# Interface mutations in a minibinder against a bacterial DUF6036 protein

The target was a bacterial DUF6036 domain-containing protein.

Target sequence: MQLNEDYREMLSALNDAGVEYLIVGAYALAAHGNPRATGDIDLLIRPSRENAERVWKALTAFRAPKSGILVDDFTLEDTVFQIGVAPRRIDLLTSITGVTFDQAWDSRKPIELDGLSVYVLGRKELIANKRAAGRPKDQADAAWLEGCEWD

Starting minibinder sequence: SPPKYPLILVKIKIGDKILKITVSIPGKYGSSTYVLDVPRLEEYTEEDVEEVAQEFFQKMKEAGNEVSEAEKEALRSLLKAFMLQ

Predicted complex (target, then binder):
């Protein structure tokens, strides 16, 4: 799978800063073999003070605008940071439904994506997240993932 | 890599009854910030998205900031992505 330039730059900045994060959402679904294309990348970040400072460093290297946010915002759960040039939107999430960060982290799946070493949400955790979200599309994604469990 | 233009950051704090939406956008003397509280609903329409966008555009106009059509469209896209998902 080839990343667009903005996604590659963000992932590289996060890795260089030592951020603890995972790919979730549609790109994680794709990493588990769903052929559906996606335009957005969703990144779950650990909501800790140490990680928030690393995220801040990565955002600075990426040249993201930060005037309306504080480092401490990355320690607050239930927060979404959209950084965008459509159709290349990057979402940073401090939480996802149905799965804690520690659950996600402990079961993370290592992959190589366009030459970068990254982690994605594990299959069981992605199913749990989709079921908890509960929208018809999420239920369909969960059912698809369950159908591939013997892989 | 070249600078990301227009580069907008939207922060959405999801509360029990409201979304607190913070928009950071380039301004005359650096970045400008605008905040709006939006009722938290289970489902939003495209009309809801446009209403929120227009409230932000009005705040920007009242602050004396000139916002390009590209920046307005970027904000609409970000709001749609969250509100209509």
């Amino acid at each position: 799978m080839q990343l667009n330039e903005d996604y590659r730059e963000m992932l590289s900045a996060l890795n260089d800063a030592g951020v603890e994060y995972l790919i979730v959402g549609a790109y994680a679904l794709a990493a588990h073999g769903n052929p559906r294309a996606t335009g957005d990348i969703d990144l779950l970040i650990r909501p800790s003070r140490e990680n928030a400072e690393r995220v801040w460093k990565a955002l600075t290297a990426f040249r993201a605008p930060k005037s309306g946010i504080l480092v401490d915002d990355f320690t607050l759960e239930d927060t979404v940071f959209q950084i965008g040039v459509a159709p290349r939107r990057i979402d940073l999430l401090t939480s996802i439904t149905g799965v804690t960060f520690d659950q996600a982290w402990d079961s993370r799946k290592p992959i190589e994506l366009d030459g970068l070493s990254v982690y994605v949400l594990g299959r069981k955790e992605l199913i749990a997240n989709k079921r908890a979200a509960g929208r018809p599309k999420d239920q369909a994604d969960a059912a698809w993932l369950e159908g591939c469990e013997w892989d | 890599s070249p600078p990301k233009y227009p580069l907008i950051l939207v922060k959405i704090k999801i509360g029990d009854k409201i979304l607190k939406i913070t928009v950071s956008i380039p301004g005359k003397y650096g970045s400008s910030t605008y905040v709006l509280d939006v009722p938290r609903l289970e489902e939003y329409t495209e009309e809801d998205v446009e209403e929120v966008a227009q409230e932000f555009f009005q705040k920007m106009k009242e602050a004396g900031n000139e916002v390009s059509e590209a920046e307005k469209e970027a904000l609409r896209s970000l709001l749609k992505a969250f509100m209509l998902q």

All structures and binding effects described here were computed rather than measured.

(1) Thr22→Met, in the binder's second strand, was computed to be unfavorable relative to the starting design. Threonine lay against target Gly68, and methionine also reached Ile69. However, binder Leu9 lost contact with target Ile83 and hydrogen bonds shifted elsewhere, which may have outweighed the added packing.

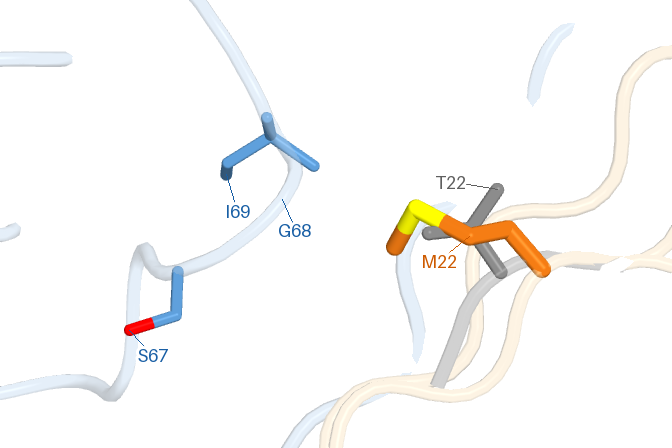
Thr22→Met beside target Ser67, Gly68 and Ile69, with the old side chain gray, the new one orange and target residues blue. The close-ups each come from a single predicted structure, whose polar contacts are dashed; the description keeps to bonds found in a majority of the models.

(2) Ala81→Ile, in the second helix, was computed to be strongly unfavorable. Both side chains rested against target Arg89, so the contacts did not explain the penalty, although a branched residue may have been too bulky here.

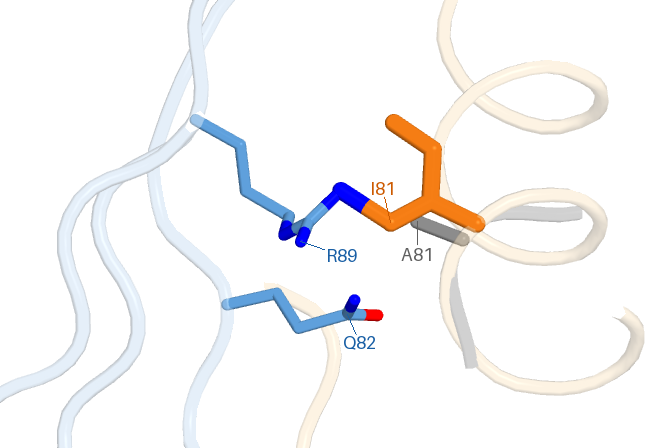
Ala81→Ile beside target Gln82 and Arg89.

(3) For Pro3→Asp + Leu9→Trp + Lys11→Asn, the computed effect was strongly unfavorable. In the current lead, first-strand Leu9 and Lys11 covered a largely hydrophobic target surface including Pro65, Ile69, Phe81 and Ile83, while binder Pro3 only grazed target Arg63. The mutant could not be placed reliably on the target, and no single mutation could be blamed.

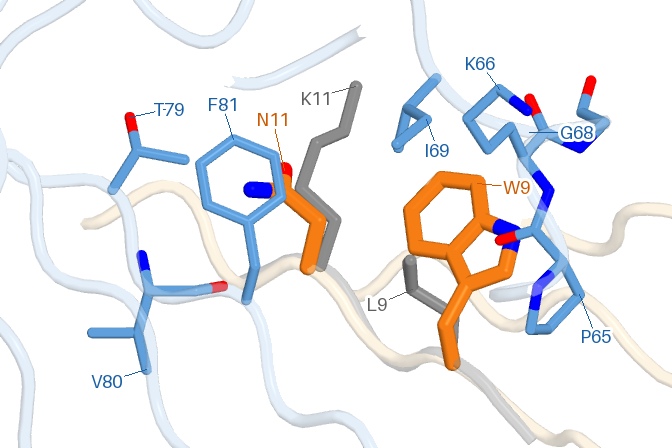
Leu9→Trp + Lys11→Asn, superimposed on the lead's pose, with target Pro65 to Ile69 and Thr79 to Phe81.

(4) Lys11→Thr was computed to be unfavorable. Lysine ran along target Ile69, Thr79 and Phe81 and formed a salt bridge with Asp73, whereas threonine kept only the Phe81 contact. The site appeared to suit both lysine's long aliphatic stem and its positive tip.

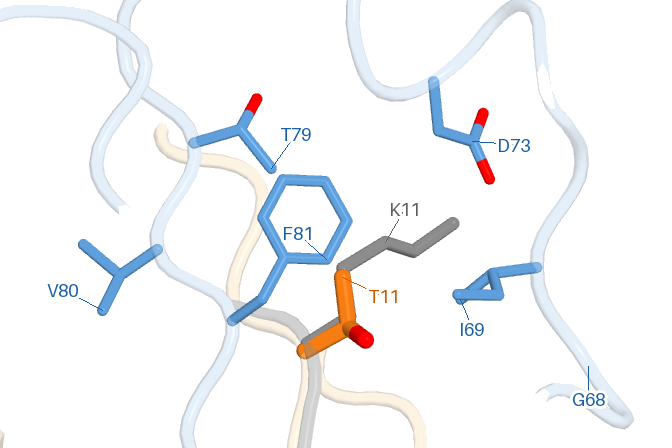
Lys11→Thr among target Ile69, Asp73, Thr79 and Phe81.

(5) A strongly unfavorable effect was computed for Leu78→Arg in the second helix. Leucine contacted target Gln82, Gly84 and Arg89. Arginine engaged only Gly84, hydrogen-bonding to its backbone, while binder Ile8 lost its own backbone bond to that residue. Disturbed strand pairing and positive charge near target Arg89 were plausible causes.

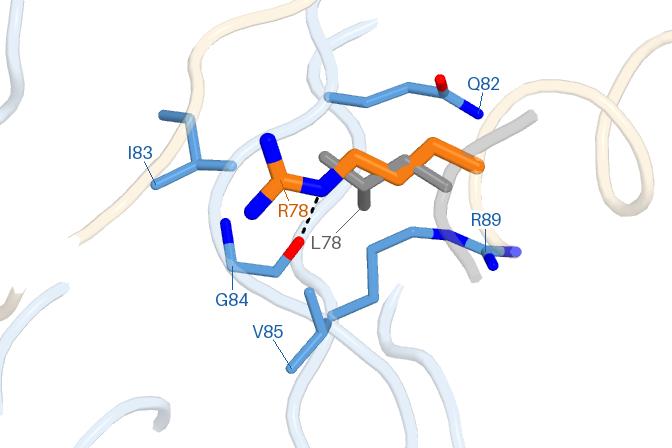
Leu78→Arg near target Gln82, Gly84 and Arg89.

(6) Val10→Tyr was computed to be strongly unfavorable. Valine sat midway along the first strand, its backbone hydrogen-bonded to that of target Gln82. The mutant gave no dependable bound structure, so disruption of this pairing by the large ring remained conjecture.

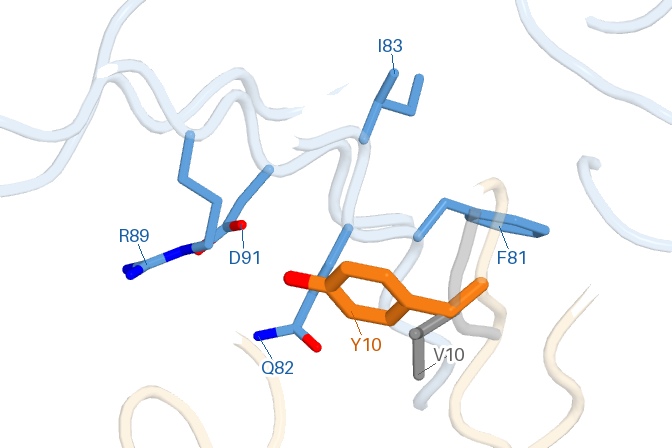
Val10→Tyr, superimposed on the lead's pose, near target Gln82, Arg89 and Asp91.

(7) Together, Ser1→Asn + Ile14→Met + Phe82→Glu were computed to be strongly unfavorable. The binder's first residue traded its hydrogen bond to target Glu9 for one to Arg63, and Met14 preserved the contacts with target Asp78. Where phenylalanine had only brushed target Val80, Glu82 lay against it. A charge beside this nonpolar residue may have been costly, but its effect was not isolated.

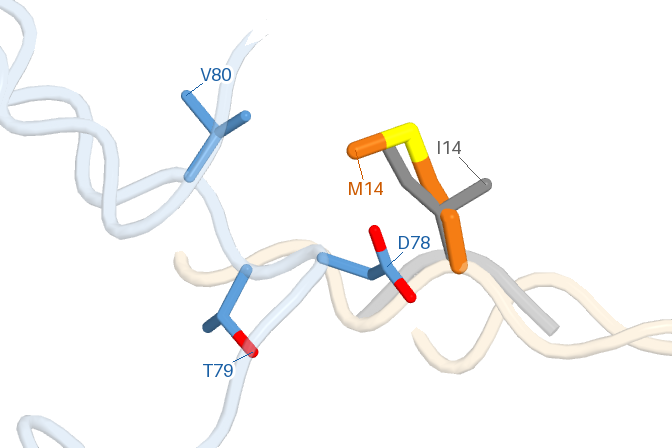
Ile14→Met beside target Asp78, Thr79 and Val80.

(8) Leu7→Met, in the first strand, was computed to be favorable, and this mutant became the current lead. Leucine had contacted target Pro65, while methionine reached Phe62 and Ile83 as well. Its longer, flexible side chain probably filled this hydrophobic patch better, offsetting the lost hydrogen bond between binder Ser1 and target Glu9.

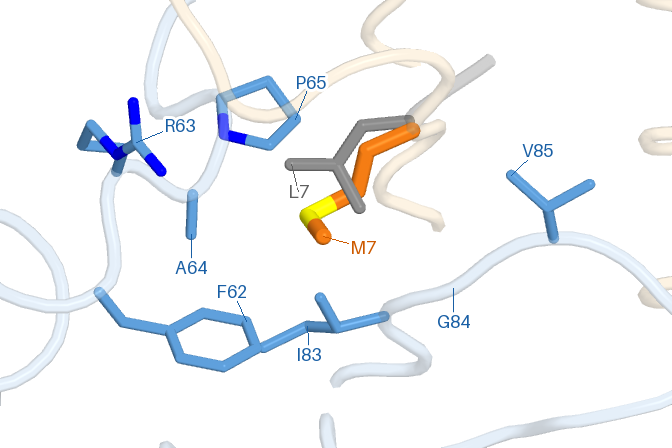
Leu7→Met among target Phe62, Pro65 and Ile83.

(9) Leu78→Ile was computed to be unfavorable. Isoleucine still touched target Gln82 and gained Val85, but lost the Arg89 contact and the hydrogen bond from its backbone to Gln82. Branching close to the backbone may have altered how the helix sat.

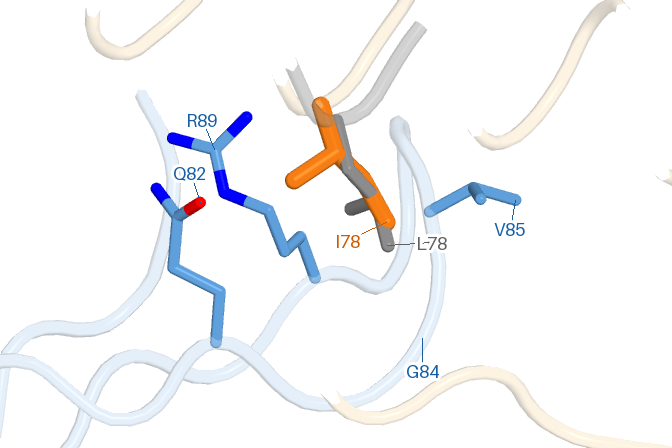
Leu78→Ile near target Gln82, Val85 and Arg89.

(10) For Ala74→Leu, in the second helix, the computed effect was favorable, and the mutation joined Met7 in the current lead. Alanine had made no consistent contact, whereas leucine reached Gly84 and Ala86 at the end of the target strand, apparently bridging a gap with nonpolar surface. Binder Lys4 and Met7 also gained contact with target Val85, as did binder Pro6 with target Ala86.

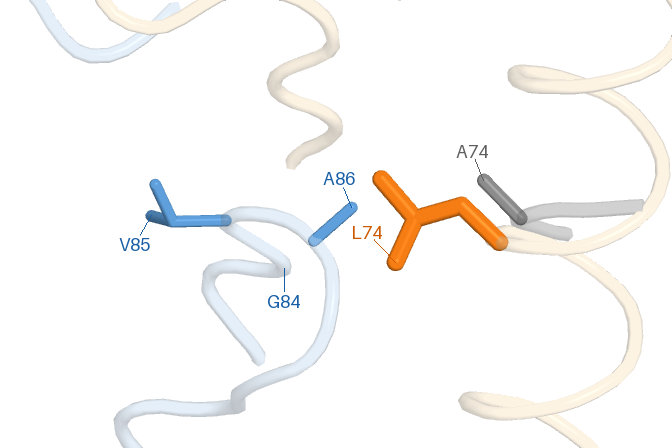
Ala74→Leu beside target Gly84, Val85 and Ala86.

(11) Ile14→Val + Ser24→Asn + Leu74→Lys was computed to be roughly neutral and was not retained. Val14 kept its backbone bond to target Asp78 but lost the packing, Asn24 hydrogen-bonded to target Ser67 instead of Gly68, and Lys74 touched target Val85 instead of Gly84 and Ala86. Gains and losses may have cancelled.

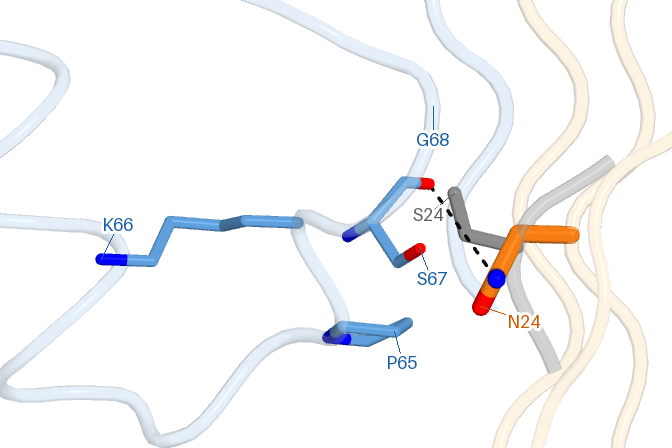
Ser24→Asn beside target Pro65 to Gly68.

(12) Asp16→Glu + Ser32→Ala + Thr33→Gly was computed to be favorable, and all three mutations entered the current lead. Binder loop position 16 stayed off the interface, and third-strand position 32 still only skimmed target Ser67. Gly33 gave up threonine's hydrogen bonds to target Ser67 and Gly68. Meanwhile, binder Thr22 reached target Ile69, and binder Ser24 exchanged a hydrogen bond to the target backbone at Gly68 for one at Lys66. Smaller side chains may have let the sheet settle against this loop, though no mutation could be credited alone.

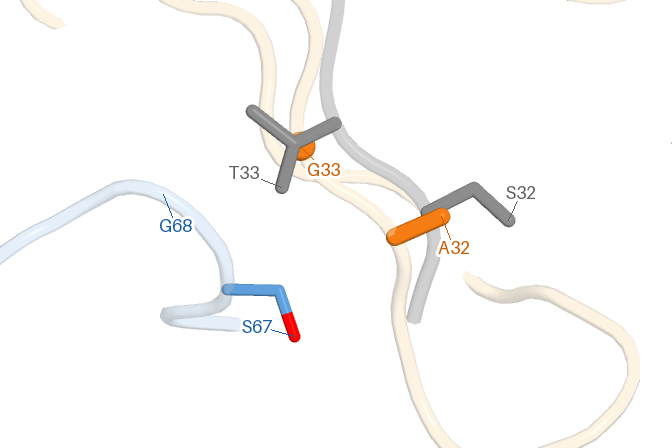
Ser32→Ala + Thr33→Gly beside target Ser67 and Gly68.

(13) The computed effect of Lys4→Phe + Val10→Leu + Ile14→His was strongly unfavorable. Phe4 lost lysine's salt bridge to target Glu9, Leu10 kept only the backbone bond to target Gln82, and His14 no longer paired with target Asp78. Binder Lys13 also parted from target Leu76, suggesting a frayed strand end, although the individual effects were unresolved.

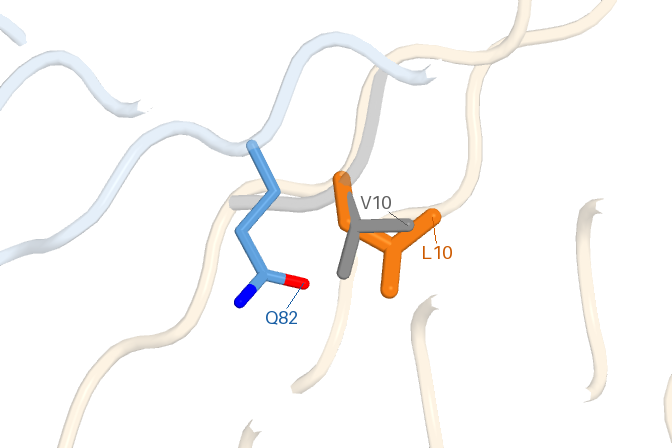
Val10→Leu beside target Gln82.

(14) Leu78→Met was computed to be about neutral, leaving the current lead unchanged. Methionine retained target Gln82 and Gly84 while exchanging Arg89 for Ile83. Unlike arginine and isoleucine, it preserved the hydrogen bond from its backbone to Gln82, suggesting that the site suited nonpolar side chains without β-branching.

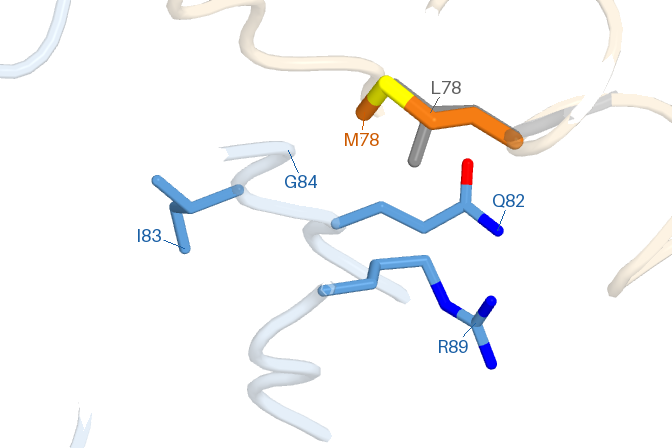
Leu78→Met near target Gln82, Ile83, Gly84 and Arg89.

(15) Little change was computed for Lys4→Glu in the N-terminal loop, and it was not kept. The charge reversal removed the salt bridge to target Glu9 and the contacts with Phe62 and Val85. These interactions probably contributed little, as is common for flexible termini.

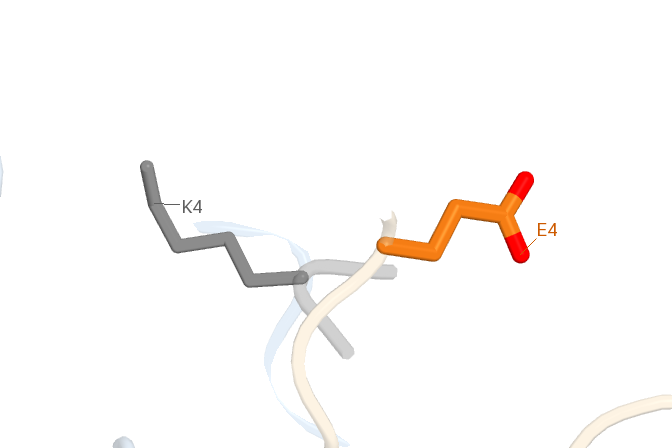
Lys4→Glu, with the earlier binder superimposed on the new pose and no target residue close enough to draw.

(16) Pro3→Arg + Val35→Glu + Glu55→Lys was computed to be essentially neutral, so the current lead stood. Arg3 formed salt bridges with target Asp6 and Glu9 and hydrogen-bonded to the Phe62 backbone, while binder positions 35 and 55 remained off the interface. Either the new bonds were worth little or the other mutations offset them.

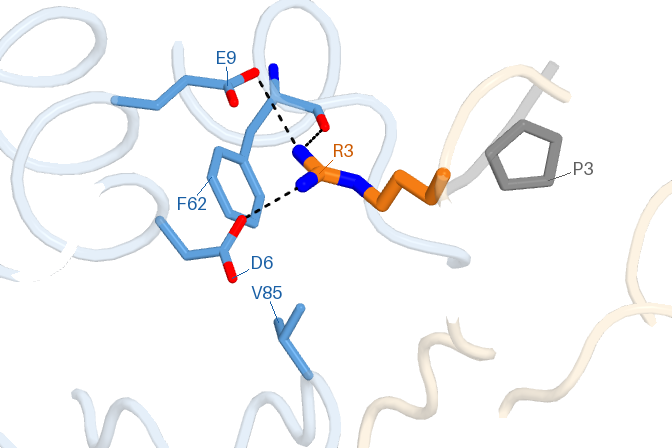
Pro3→Arg near target Asp6, Glu9 and Phe62, with the earlier binder superimposed on the new pose.

(17) Pro2→Ala made no appreciable computed difference and was not carried forward. Proline had only grazed target Arg63 and alanine made no lasting contact, consistent with a peripheral position.

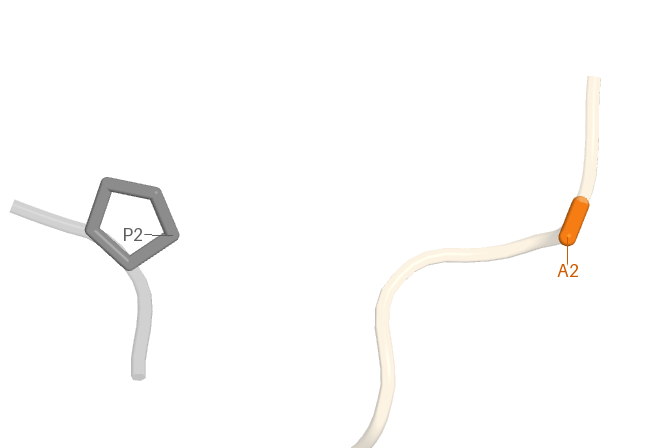
Pro2→Ala, with the earlier binder superimposed on the new pose and no target residue within drawing range.

(18) Ile8→Gln was computed to be strongly unfavorable. The backbone bond to target Gly84 survived, but neighboring binder Met7 lost contact with target Ala64 and Val85. These shifts hardly accounted for so large a penalty. Isoleucine, being hydrophobic and suited to β-strands, may have supported the binder's own fold.

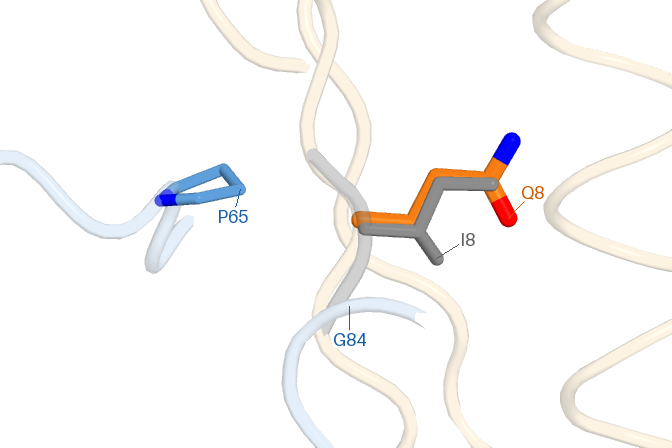
Ile8→Gln near target Pro65 and Gly84.

The best design overall was mutant 12, carrying Leu7→Met + Asp16→Glu + Ser32→Ala + Thr33→Gly + Ala74→Leu. It was computed to be far more favorable than the starting design, and its interface was predicted with confidence.

Final sequence: SPPKYPMILVKIKIGEKILKITVSIPGKYGSAGYVLDVPRLEEYTEEDVEEVAQEFFQKMKEAGNEVSEAEKELLRSLLKAFMLQ

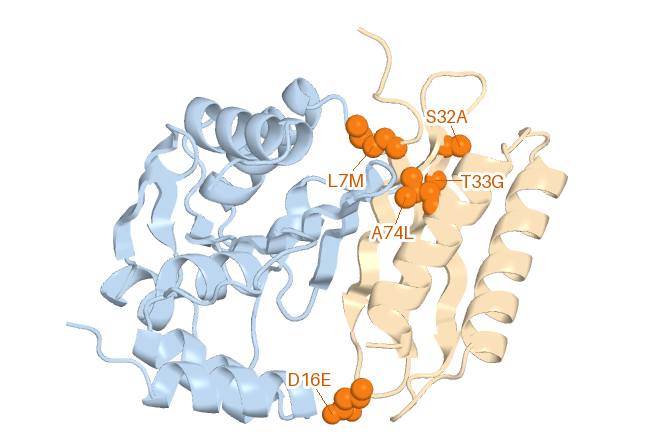
The final complex, with the target pale blue, the binder pale orange and side chains differing from the start as orange spheres.

The predictions favored a binder whose first strand paired, through the backbones of Ile8, Val10, Ile12 and Ile14, with target Gly84, Gln82, Val80 and Asp78. Along that strand they favored β-branched hydrophobic residues at 8 and 10, flexible methionine at 7 alongside Leu9 on the target's hydrophobic patch, and a long, positive side chain at 11 for target Asp73. In the binder's second helix they preferred leucine to alanine at 74, leucine or methionine at 78, and a small residue at 81. Small residues at binder positions 32 and 33, facing target Ser67 and Gly68, were supported only as part of a combined change.

The predictions argued against an aromatic ring at binder position 10, a polar residue at 8, shortening at 11, extra bulk at 22 or 81, and positive charge or β-branching at 78. Salt bridges from the binder's N-terminal loop offered no clear predicted benefit.